Q: The target is a SiaC family regulatory phosphoprotein domain-containing protein from unclassified Bacteroidota: MRKLIIDQTLNSPRVIFDPEINRFEISGESRPSDVATFYLEILKWFDDYASYLNKSQELKEPVVFNFDLEYFNSSSAKYILDFVKQIGDVRSKGKNLAIKWHYDKDDLDMLQVGHEMSKISRTPFDYVQKDIE

The starting antibody Fv, numbered sequentially along its heavy (H:) and light (L:) chains, is: VH: DVQLQESGPSLVKPSQTLSLTCSVTGDSIRIGILSWIRKFPGNRLEYMGYVRYSGSTYYNPSLKSRISITRDTSKNQYYLDLNSVTTEDTATYYCANLARGYWGQGTLVTVSA VL: DIVLTQSPATLSVTPGNSVSLSCRASQSVVFFLHWYQQKSHESPRLLIKYTSSLMSGIPSRFSGSGSGTDFTLSINSVETEDFGMYFCQQRDYRWYTFGGGTKLEIK

A: All structures and outcomes here are computed, and none is backed by experiment.

Q: What is the predicted impact of H:p.Tyr53Leu, L:p.Ser28Asn and L:p.Phe31Tyr on binding strength?

A: It falls sharply. In the parent, H:Tyr53 and L:Ser28 only graze the target, while L:Phe31 rests against the target's helical Glu116, Met117 and Ile120. The variant cannot be placed reliably, so its contacts offer no explanation.

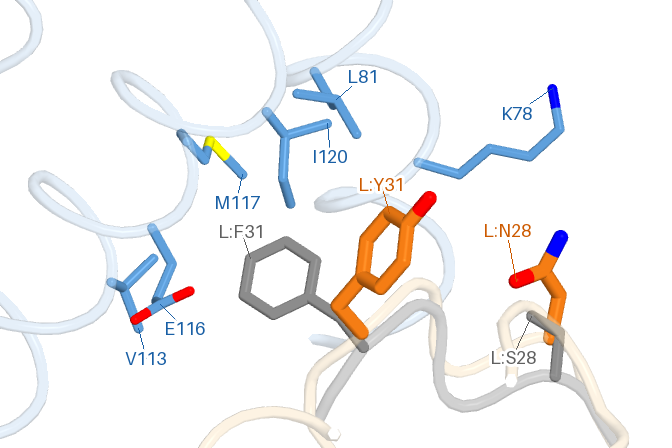
L:p.Phe31Tyr and L:p.Ser28Asn with target Lys78, Glu116, Met117 and Ile120; old side chains are gray, new ones orange and target residues blue. Throughout, dashed lines are the polar contacts of just the one model drawn; the text goes by what most predictions agree on, which may be fewer bonds.

Q: Are H:p.Gly32Tyr and L:p.Asp92Tyr likely to hurt the interaction?

A: Yes, predicted binding suffers badly. H:Gly32 sits at the edge of target Asp106, and L:Asp92 in CDR-L3 hydrogen-bonds to the backbone of target Ser74. Two added rings might crowd the interface, but no dependable pose emerges to check this.

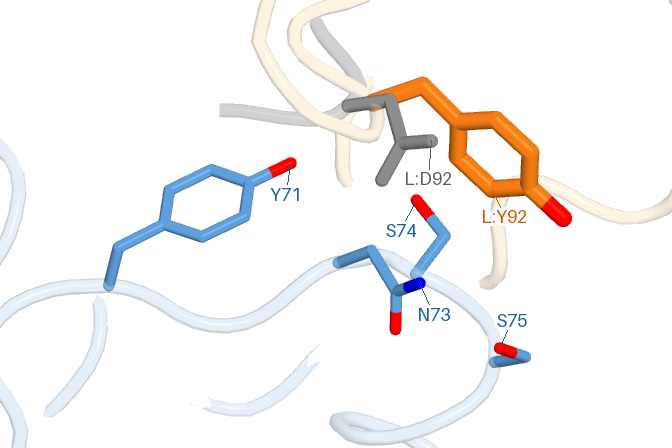
L:p.Asp92Tyr with target Tyr71, Asn73 and Ser74.

Q: Is the variant with H:p.Gly32Leu and L:p.Arg91Tyr predicted to be the better binder?

A: No, it is predicted worse. H:Leu32 makes fuller contact with target Asp106, though it offers that carboxylate no polar partner. L:Arg91 brushes target Asp109 and Val113, whereas tyrosine brushes only Asp109. Removing a positive charge beside an acid may contribute.

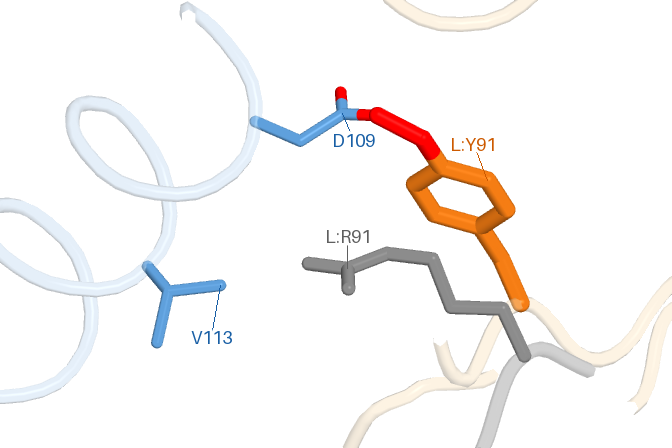
L:p.Arg91Tyr with target Asp109 and Val113.

Q: Is predicted binding lower or higher after L:p.Ser28Ile and L:p.Arg94Tyr?

A: Much lower. Position L:28 loses its faint contact with target Ser74, and L:94 trades target Tyr71 for Arg31. L:Phe31 gains target Ala77, but leaving Tyr71, whose ring suits an arginine neighbour, may cost more.

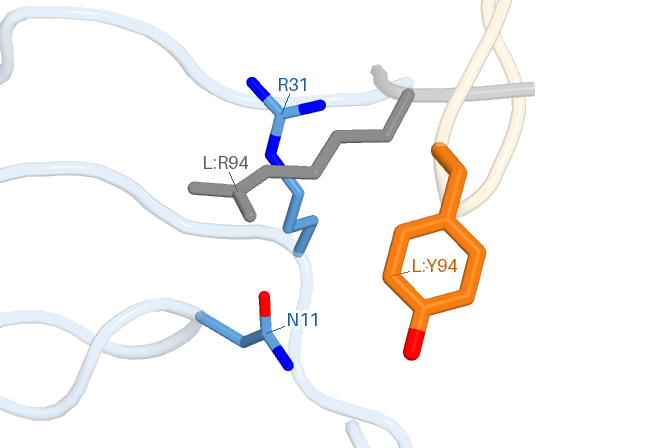
L:p.Arg94Tyr with target Asn11 and Arg31, the old binder overlaid on the new pose.

Q: How do L:p.Ser53Leu, L:p.Arg91Ser and L:p.Asp92Val affect predicted binding strength?

A: It decreases. Leucine cannot keep the hydrogen bond from L:Ser53 in CDR-L2 to target Glu116, and L:Ser91 has no stable contact. L:Val92 swaps the bond to target Ser74 for a backbone bond to Tyr71 and lies against Asn73 and Ser74. The lost Glu116 bond is one plausible cost.

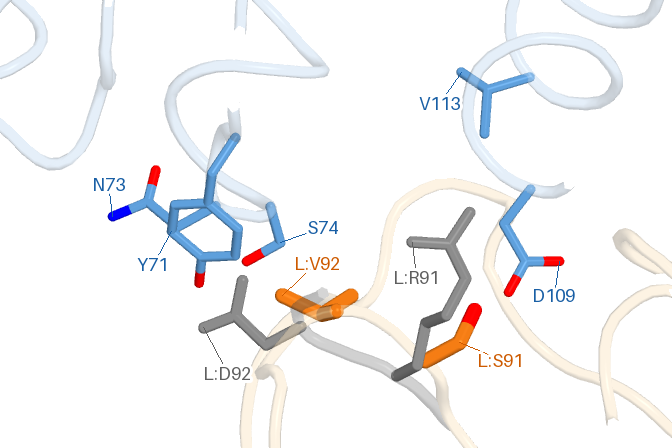
L:p.Asp92Val and L:p.Arg91Ser with target Tyr71, Asn73, Ser74 and Asp109.

Q: Would H:p.Ala99Lys, L:p.Phe32Leu and L:p.Tyr93Val harm the interaction?

A: Yes, they likely would. H:Lys99 in CDR-H3 gains a salt bridge to target Asp107. However, L:32 leaves target Ala77 and Val113 for Ser74, and L:Val93 only skims the Tyr71 that tyrosine leans on. Shrinking both aromatics seems to outweigh the new charge pair.

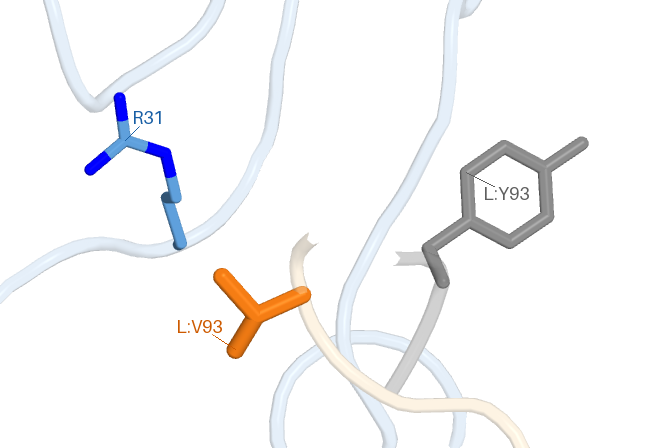
L:p.Tyr93Val with target Arg31, the old binder overlaid on the new pose.

Q: Do L:p.Ser28Asn, L:p.Phe31Tyr and L:p.Ser53Asp give a better predicted binder?

A: No, a far worse one, with no trustworthy pose. Aspartate would put a negative charge where L:Ser53 bonds to target Glu116. The other two replacements also appear in the first step, which casts suspicion on that pair without separating them.

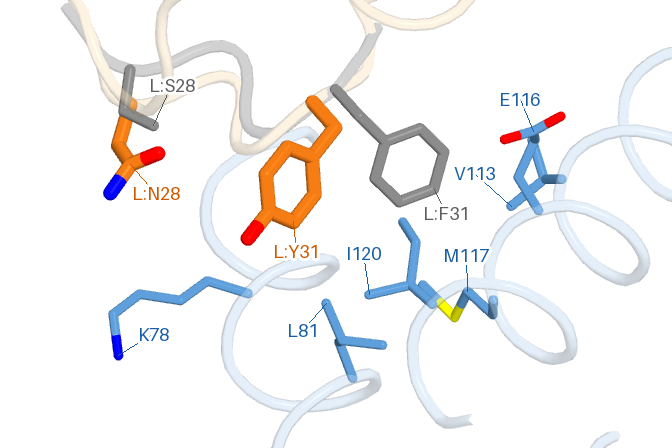
L:p.Phe31Tyr and L:p.Ser28Asn with target Lys78, Glu116, Met117 and Ile120.

Q: With L:p.Phe32Trp and L:p.Ser53Arg, is computed binding lower or higher?

A: Lower. L:Trp32 keeps target Ala77 and Val113 and adds Phe72, while L:Arg53 turns the hydrogen bond with target Glu116 into a salt bridge. The heavy chain gains contacts too. L:Tyr50 loses its hydrogen bond to target Asp109, but the contacts do not clearly explain the decline.

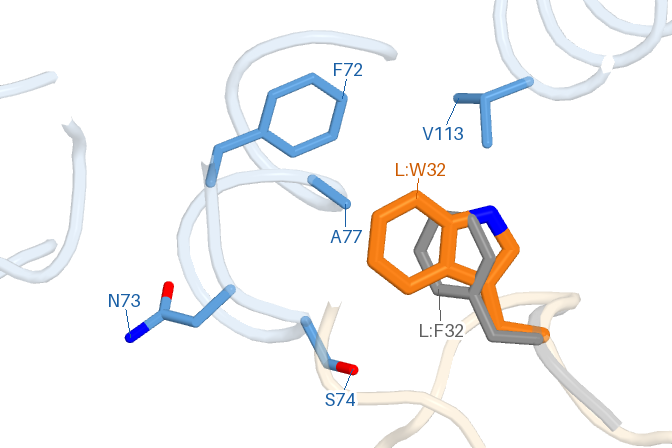
L:p.Phe32Trp with target Phe72, Ala77 and Val113.

Q: What do H:p.Tyr53Leu, L:p.Val30Leu and L:p.Ser53Thr do to predicted binding strength?

A: It increases, and this variant becomes the parent. Where tyrosine only grazes target Asp106, H:Leu53 in CDR-H2 nestles against Asp106 and Ile132 and forms a backbone hydrogen bond to Asp106. The longer L:Leu30 adds target Ala77 to its Lys78 contact, and L:Thr53 keeps a hydroxyl bonded to Glu116. A closer fit with preserved polar pairing may explain the shared gain.

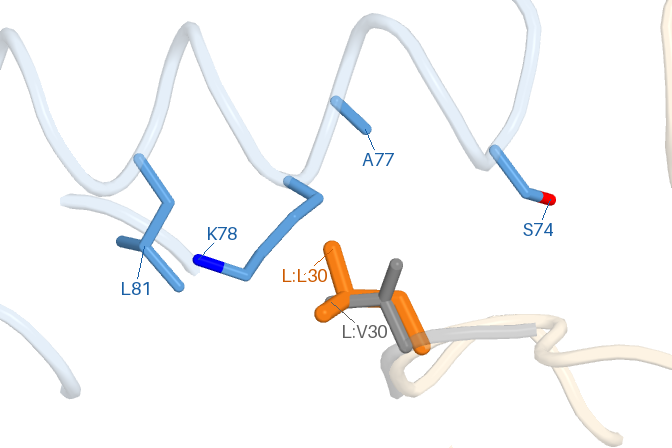
L:p.Val30Leu with target Ala77, Lys78 and Leu81.

Q: Is the interaction likely to suffer from L:p.Ser28Tyr, L:p.Val29Thr and L:p.Phe31Val?

A: Yes, heavily, in the prediction. Both L:28 and L:29 start out just touching target Ser74; L:Tyr28 now meets Lys78 and L:Thr29 hydrogen-bonds to Ser74. But L:Leu30 loses Lys78, and L:Val31 retains only a trace of Ile120 from the Glu116, Met117 and Ile120 patch. Valine is probably too short to cover it.

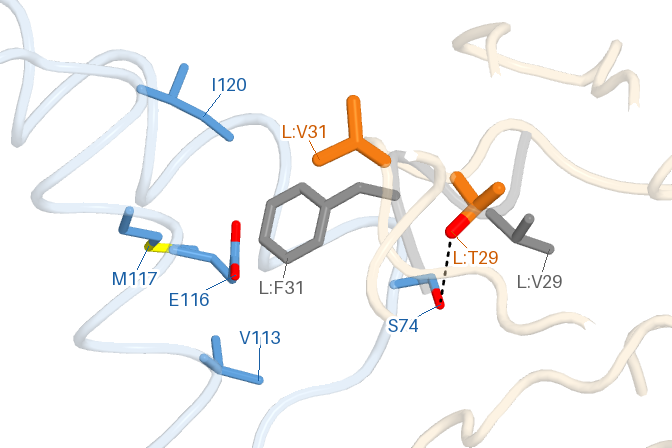
L:p.Phe31Val and L:p.Val29Thr with target Ser74, Glu116, Met117 and Ile120.

Q: Is a variant carrying H:p.Arg52Leu, H:p.Arg100Ile and L:p.Leu30Phe predicted to bind better?

A: No, much worse. L:Phe30 extends its contacts to target Ser74 and Leu81. However, H:Leu52 gives up the parent's salt bridges to target Asp104 and Asp106, and H:Ile100 loosens the hold on Leu108. Stripping positive charge from this acidic stretch is the likeliest cause.

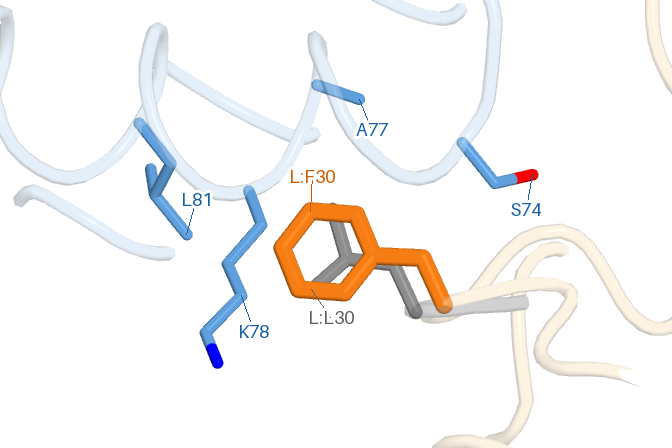
L:p.Leu30Phe with target Ser74, Ala77, Lys78 and Leu81.

Q: Does modelled binding end up lower or higher after H:p.Ala99Gly, L:p.Tyr93Glu and L:p.Arg94Ile?

A: Far lower. H:Gly99 loses a faint contact with target Leu108, and L:94 stays marginal at Tyr71. L:Glu93 keeps the backbone bond to target Tyr71 and adds a hydrogen bond to Asn73, but no longer packs against Tyr71. H:Arg52 and H:Leu53 also lose their bonds to target Asp106, suggesting a disturbance across both chains.

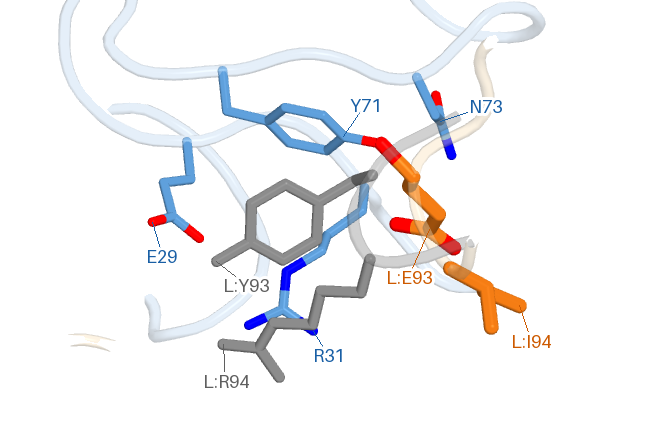
L:p.Tyr93Glu and L:p.Arg94Ile with target Glu29, Arg31, Tyr71 and Asn73.

Q: What is the expected effect of H:p.Leu98Gln and L:p.Tyr93Leu on binding strength?

A: It increases, making this the new parent. H:98 has no lasting target contact either way. L:Tyr93 lies by target Arg31 and Tyr71, whereas L:Leu93 settles among Tyr71, Phe72, Asp109, Met110 and Val113. Filling this largely hydrophobic site plausibly outweighs the loss of bonds from L:Lys49 to Asp109 and L:Asp92 to Ser74, though H:Gln98 could act indirectly.

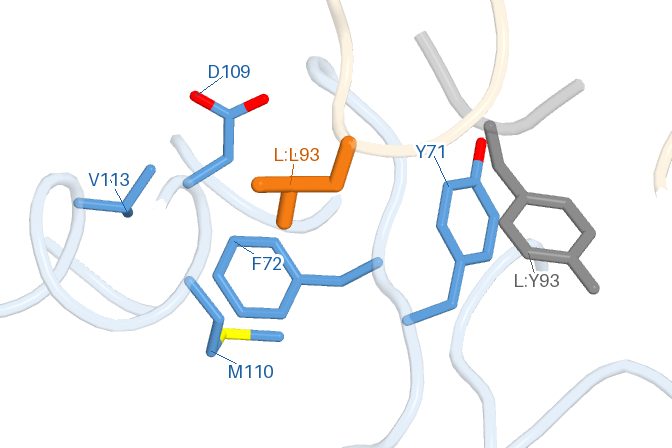
L:p.Tyr93Leu with target Tyr71, Phe72, Met110 and Val113, the old binder overlaid on the new pose.

Q: Are H:p.Ser28Val, L:p.Arg91Ala and L:p.Tyr96Lys likely to weaken the interaction?

A: No, they are predicted to help, and the variant becomes the parent. H:28 stays clear of the target, and L:96 remains on the fringe of target Asp109. L:Ala91 drops arginine's salt bridge to Asp109, L:Tyr50 loses its hydrogen bonds there, and L:Leu93 loses target Val113. The contacts do not account for the gain.

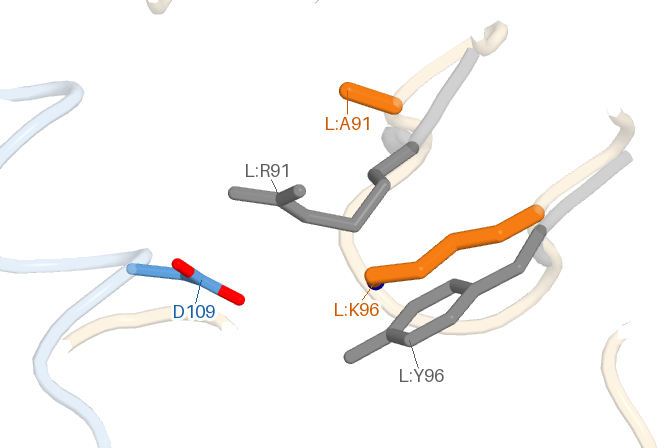
L:p.Tyr96Lys and L:p.Arg91Ala with target Asp109.

Q: Do H:p.Gly32Lys, H:p.Ile33His and L:p.Lys96His make the better predicted binder?

A: No, it is predicted far worse. H:Lys32 reaches target Asp106 and Leu108, but H:His33 loosens isoleucine's contact with Asp106, and L:His96 drifts from Asp109. Although H:Arg52 gains a salt bridge to target Asp107, H:Leu53 loses Asp106 and H:Arg100 loses Leu108. The altered CDR-H1 may be displacing its neighbours.

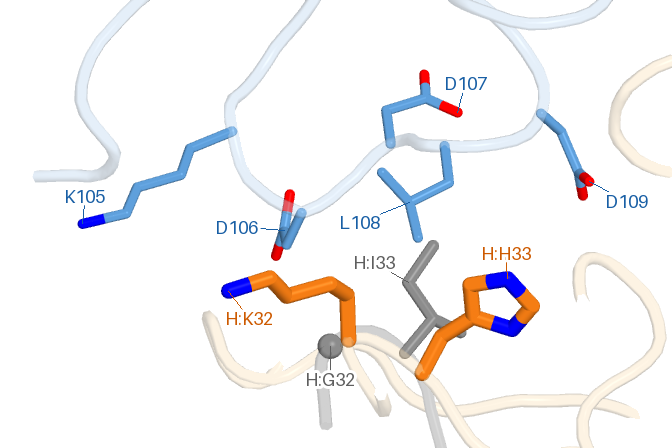
H:p.Gly32Lys and H:p.Ile33His with target Asp106, Asp107, Leu108 and Asp109.

Q: Which design is best overall?

A: The parent from step fourteen, predicted to bind far better than the start, with a confidently modelled interface. It carries H:p.Ser28Val, H:p.Tyr53Leu, H:p.Leu98Gln, L:p.Val30Leu, L:p.Ser53Thr, L:p.Arg91Ala, L:p.Tyr93Leu and L:p.Tyr96Lys.

Its sequence is: VH: DVQLQESGPSLVKPSQTLSLTCSVTGDVIRIGILSWIRKFPGNRLEYMGYVRLSGSTYYNPSLKSRISITRDTSKNQYYLDLNSVTTEDTATYYCANQARGYWGQGTLVTVSA VL: DIVLTQSPATLSVTPGNSVSLSCRASQSVLFFLHWYQQKSHESPRLLIKYTSTLMSGIPSRFSGSGSGTDFTLSINSVETEDFGMYFCQQADLRWKTFGGGTKLEIK

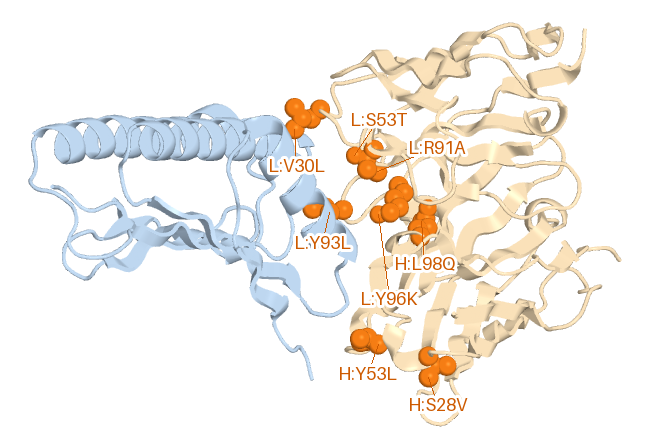
The final complex, with the target pale blue, the binder pale orange and side chains that differ from the start as orange spheres.

Q: What does this target want from a binder?

A: The predictions favor hydrophobic light-chain side chains on the target's helices: L:Leu30 at Ala77 and Lys78, L:Phe32 at Ala77 and Val113, and L:Phe31 and L:Tyr50 along the Gln112 to Ile120 face. L:Leu93 suits the site formed by target Tyr71, Phe72 and Met110.

Around these, they favor a small hydroxyl at L:53 for target Glu116 and Lys119, L:Asp92 bonded to Tyr71, and L:Arg94 paired with Glu29, despite nearby Arg31. On the heavy chain, H:Arg52 bridges target Asp104 and Asp106, H:Ile33 and H:Leu53 sit against Asp106, and H:Arg100 covers Leu108.

They disfavor enlarging H:Gly32, replacing L:Phe31 or L:Phe32, altering L:Ser28, and removing the arginines at H:52, H:100 or L:94. Every step combines replacements, so these remain inferences about individual positions. An added salt bridge is no guarantee either: several variants gain one and are still predicted to bind less well.